The target was the calponin-homology domain of transgelin-3 from Macaca fascicularis: ADLENKLVDWIILQCAEDIEHPPPGRAHFQKWLMDGTVLCKLINSLYPPGQEPIPKISESKMAFKQMEQISQFLKAAETYGVRTTDIFQTVDLWEGKDMAAVQRTLMALGSVA

The starting design was a 78-residue minibinder: SASRIFRRYRRIAEEFIRRLEGLGRSEEEVREEFRGSFEYFLRESGGRDDEDAFERFVDWAEAFVARKEAEAERRRRQ

The site spanned two stretches of the target, Lys61 to Ser71 and Thr90 to Gly96, mixing hydrophobic side chains with the acidic Glu68 and Glu95. The binder met it with Glu32, Glu33, Tyr40, Phe41 and Arg43 of its second helix and Trp60 of its third. All structures and binding outcomes here were predicted by computer, not measured.

Round 1 changed binder tyrosine 40 to asparagine and arginine 43 to isoleucine, and the variant ranked far below the starting design. Tyr40 had lain against target Met67 and Glu68 and hydrogen-bonded to Thr90, while Arg43 had formed a salt bridge with target Glu68. With both ring and charge gone, the binder could not be placed reliably.

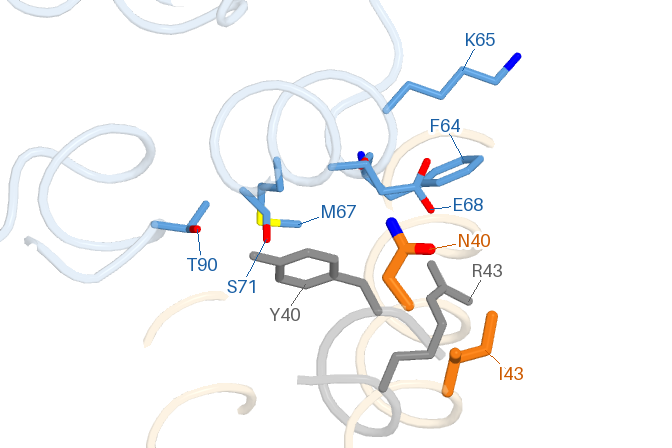
Tyrosine 40 to asparagine and arginine 43 to isoleucine, overlaid on the earlier pose near target Met67, Glu68 and Thr90, with old side chains gray, new ones orange and target residues blue. Dashes in these pictures mark polar contacts in a single prediction; the description keeps to bonds found in a majority of the models.

Round 2 combined tyrosine 40 to isoleucine with arginine 67 to glutamine, and also ranked far worse, with no dependable binding mode. Binder Arg67 had only grazed target Met34 and Trp94, so the ring was the likelier loss: isoleucine is hydrophobic but lacks its reach and flat face.

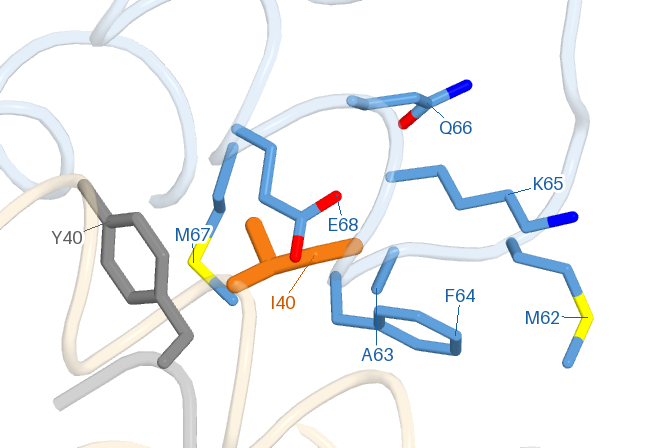
Tyrosine 40 to isoleucine, overlaid on the earlier pose near target Phe64, Met67 and Glu68.

In round 3, glutamate 32 to aspartate and glutamate 33 to alanine gave much weaker predicted binding. Both glutamates had rested on target Met62, and Glu33 had also packed against target Ala63 and hydrogen-bonded to the backbone of Ala63 and Phe64. Alanine's side chain cannot make such bonds, and the placement became uncertain.

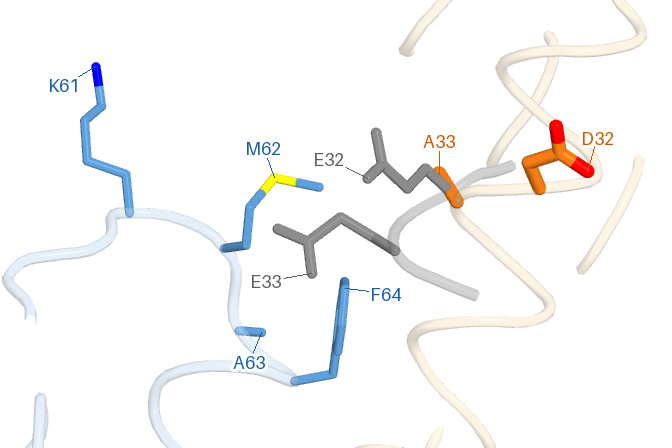
Glutamate 32 to aspartate and glutamate 33 to alanine, overlaid on the earlier pose beside target Lys61 to Phe64.

Round 4 changed glutamates 29 and 33 to isoleucine and ranked far lower, without a convincing complex. Binder Glu29 had merely brushed target Met62, which suggested that losing the backbone hydrogen bonds of Glu33 mattered more.

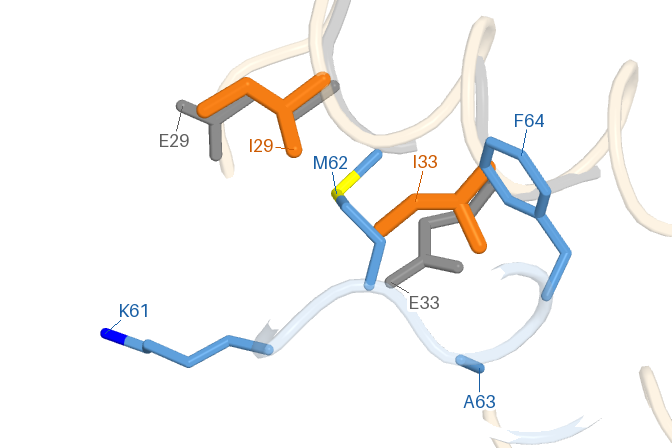
Glutamates 29 and 33 to isoleucine, overlaid on the earlier pose beside target Lys61 to Phe64.

Round 5 introduced serine 37 to threonine and alanine 63 to methionine. This design was predicted to bind far more tightly and became the running best. Binder Thr37 kept serine's light contact with target Phe64 and Met67 and extended it to target Ala63. Binder Met63 packed against target Glu95, which alanine had scarcely reached. The added contact may have helped, though neither replacement was tested alone.

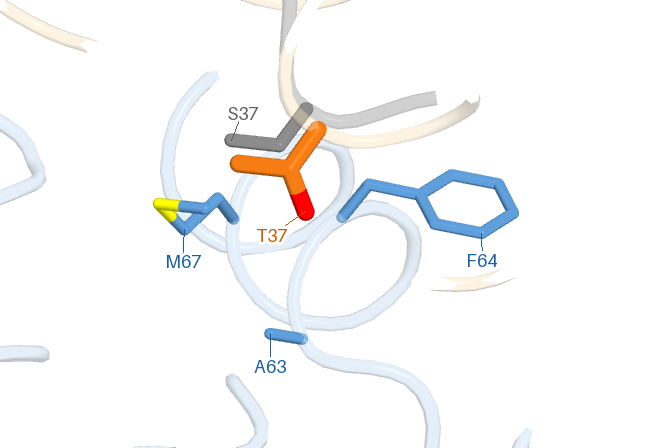
Serine 37 to threonine beside target Ala63, Phe64 and Met67.

Round 6 changed glutamate 29 to isoleucine, glutamate 33 to aspartate and glutamate 44 to arginine, and ranked far below the running best. Binder Glu29 and Glu44 had been marginal contacts of target Met62 and Ser71, respectively, whereas Glu33 had bonded to the backbone of target Ala63. Shortening it may have contributed, but no reliable structure emerged to show this.

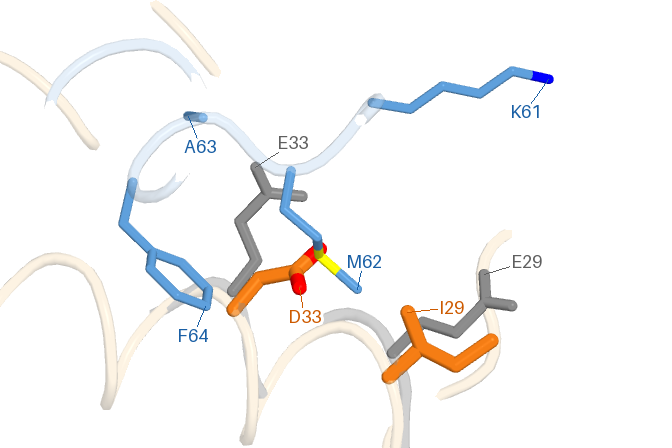
Glutamate 29 to isoleucine and glutamate 33 to aspartate, overlaid on the earlier pose beside target Lys61 to Phe64.

With glycine 36 to leucine and arginine 67 to glutamate, round 7 ranked far worse and left the binder's position unresolved. In the running best, binder Arg67 hydrogen-bonded to the backbone of target Trp94 and Glu95. Glutamate cannot donate those bonds and could be repelled by Glu95. Leucine may also have crowded target Phe64, which glycine had just touched.

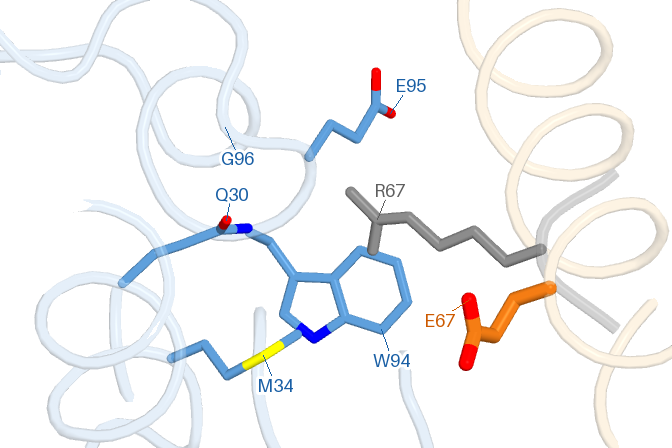
Arginine 67 to glutamate near target Trp94, Glu95 and Gly96.

Round 8 made three replacements: glutamate 29 to aspartate, threonine 37 to valine and glutamate 44 to alanine. Predicted binding was much weaker, and the placement was unreliable. All three original residues had touched the target only lightly, Thr37 at target Ala63, Phe64 and Met67, so the contacts did not explain the drop.

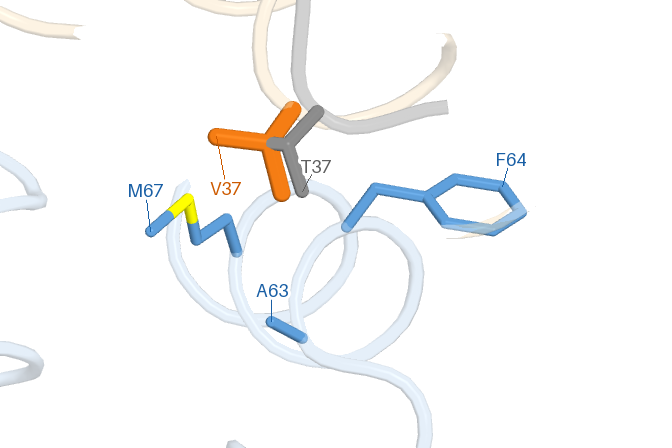
Threonine 37 to valine beside target Ala63, Phe64 and Met67.

Round 9, glutamate 33 to aspartate with arginine 43 to methionine, ranked far lower. Binder Asp33 still packed on target Met62 and Ala63 and bonded to the backbone of target Ala63 and Phe64. Neutral Met43, however, gave up the salt bridge to target Glu68, and binder Phe41 lost contact with target Val91. The missing charge pair was a plausible cause.

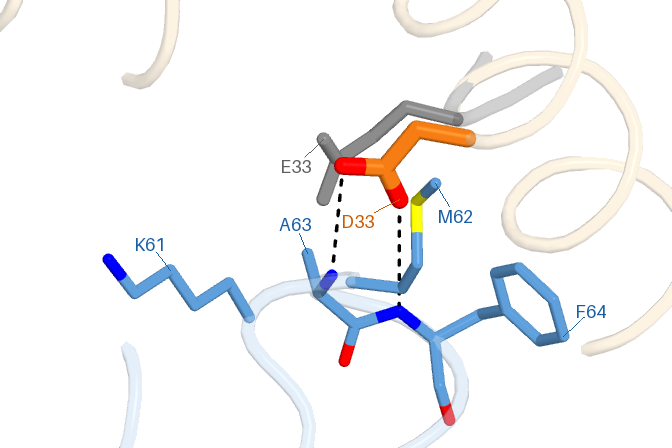
Glutamate 33 to aspartate beside target Lys61 to Phe64.

Round 10 changed isoleucine 12 to valine and tyrosine 40 to phenylalanine. It ranked better and became the running best. Binder position 12 had no stable target contact in either form. Phe40 gave up tyrosine's hydrogen bonds to target Ser71 and Thr90 but packed against both, along with Met67 and Glu68, suggesting that the ring mattered more than the hydroxyl. Binder Glu44 gained a hydrogen bond to target Ser71, while binder Trp60 lost contact with target Glu95.

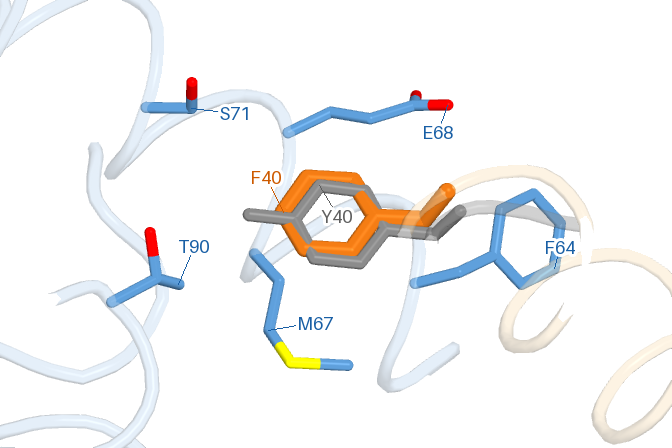
Tyrosine 40 to phenylalanine among target Met67, Glu68, Ser71 and Thr90.

In round 11, glutamate 33 to glutamine and phenylalanine 41 to methionine ranked far worse, yielding no trustworthy complex. Glutamine kept the length but not the charge of the residue bonded to the backbone of target Ala63, and methionine removed the ring that had lain on target Val91. Either could have been responsible.

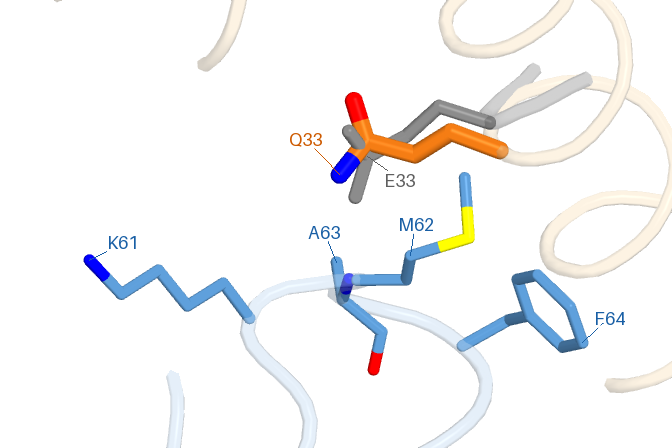
Glutamate 33 to glutamine beside target Lys61 to Phe64.

Round 12 paired glutamate 33 to arginine with arginine 67 to tyrosine and was predicted to bind much more weakly. It replaced two residues that had hydrogen-bonded to the target backbone, at Ala63 and Glu95, turning the first from an acceptor into a donor. No clear binding mode remained.

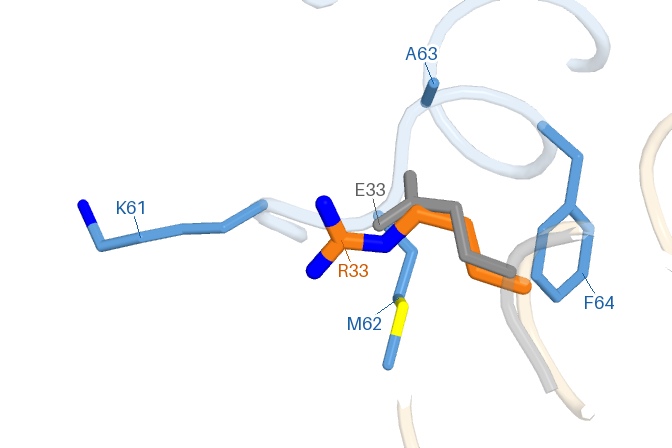
Glutamate 33 to arginine, overlaid on the earlier pose beside target Lys61 to Phe64.

Round 13 changed aspartate 59 to glutamate and arginine 67 to tyrosine, and ranked far lower. Binder Glu59 kept the salt bridge to target Lys97 and no longer sat close to the like charge of target Glu95. Tyr67, though, lost arginine's bond to the Glu95 backbone and held no lasting contact, making it the likelier cause. Binder Glu33 and Phe40 also stopped packing on target Ala63 and Ser71, respectively.

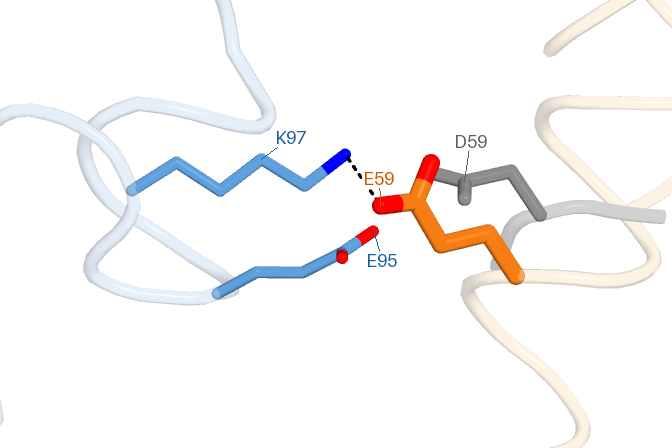
Aspartate 59 to glutamate near target Glu95 and Lys97.

Round 14 combined glutamate 33 to methionine, aspartate 59 to glutamate and arginine 67 to lysine. It ranked far worse, and its placement was uncertain. Methionine lacked the carboxylate that had bonded to the target backbone, while lysine kept arginine's charge but offered fewer hydrogen-bonding options near target Glu95. The three effects could not be separated.

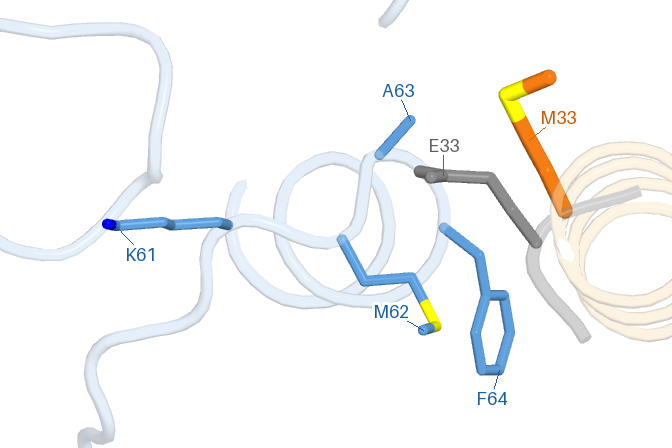
Glutamate 33 to methionine beside target Lys61 to Phe64.

Round 15 changed glutamate 32 to phenylalanine, phenylalanine 40 to isoleucine and methionine 63 to leucine. Predicted binding weakened sharply, leaving no reliable structure. Binder Glu32 had packed on target Met62 and Phe64, and binder Met63 on target Trp94 and Glu95. As in round 2, losing the ring at position 40 was a likely contributor.

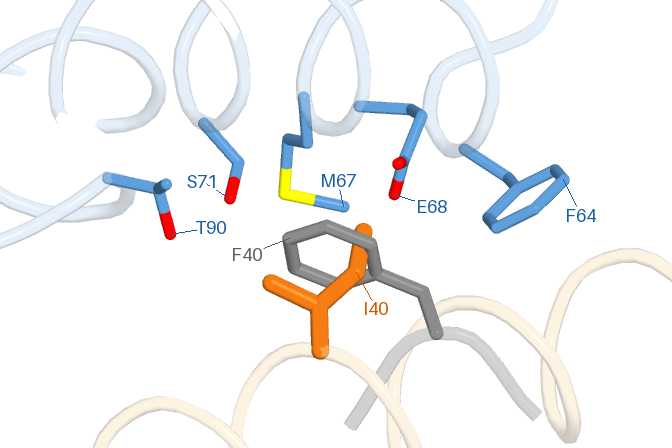
Phenylalanine 40 to isoleucine among target Met67, Glu68, Ser71 and Thr90.

Round 16 introduced threonine 37 to glycine, methionine 63 to serine and lysine 68 to leucine. It ranked higher and became the running best. Binder Ser63 gave up methionine's contact with target Trp94 but still packed on Glu95 and now hydrogen-bonded to it. Binder Gly37 only brushed target Phe64, and binder position 68 stayed free of stable target contacts.

Elsewhere, binder Glu33 regained its bond to the backbone of target Phe64, binder Phe41 reached target Met67, and binder Phe64 took over from Trp60 against target Ala63. Smaller side chains may have let the helices settle differently, though no single replacement could be credited.

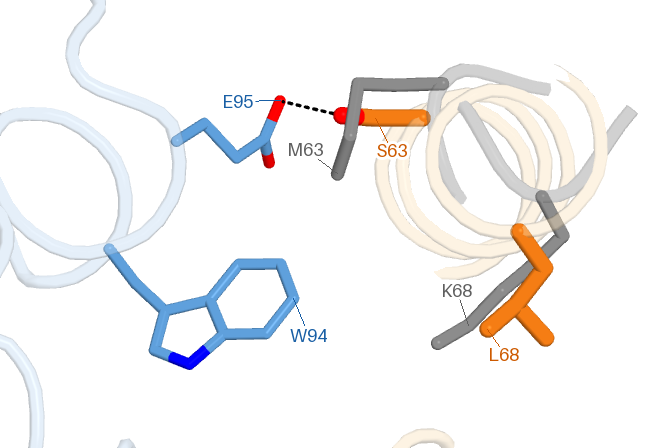
Methionine 63 to serine and lysine 68 to leucine, with target Trp94 and Glu95.

The round 16 design was the best overall, ranking far above the start with a confidently predicted interface. It carried Val12, Gly37, Phe40, Ser63 and Leu68: SASRIFRRYRRVAEEFIRRLEGLGRSEEEVREEFRGGFEFFLRESGGRDDEDAFERFVDWAESFVARLEAEAERRRRQ

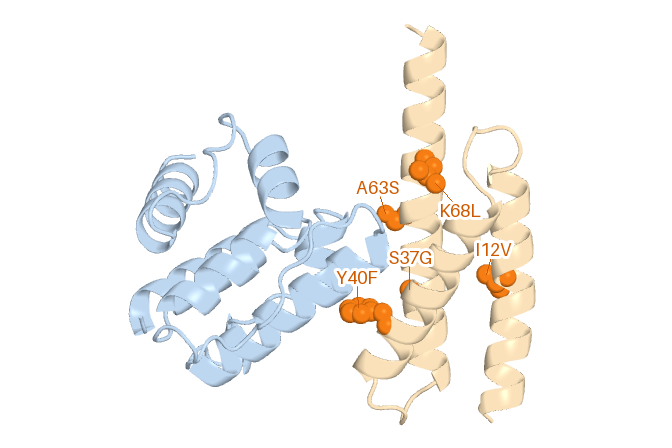
The final complex, with the target pale blue, the binder pale orange and side chains that differ from the start as orange spheres.

The predictions favored an aromatic core on the binder: Phe40 over target Met67, Glu68, Ser71 and Thr90, Phe41 on target Met67 and Val91, Trp60 on target Met67 and Trp94, and Phe64 on target Ala63. Around it they favored binder Glu32 against target Met62, Glu33 bonded to the backbone of target Ala63 and Phe64, Arg43 paired with target Glu68, Glu44 bonded to target Ser71, and Arg67 bonded to the backbone of target Trp94 and Glu95. Binder position 63 did well with serine or methionine against target Glu95, and position 37 with glycine or threonine.

They disfavored non-aromatic residues at binder positions 40 and 41 and every replacement tried for Glu33, Arg43 or Arg67, even conservative ones. Because replacements always came in groups, these preferences remain inferences, best supported at positions 33, 40 and 67, where the pattern recurred most often.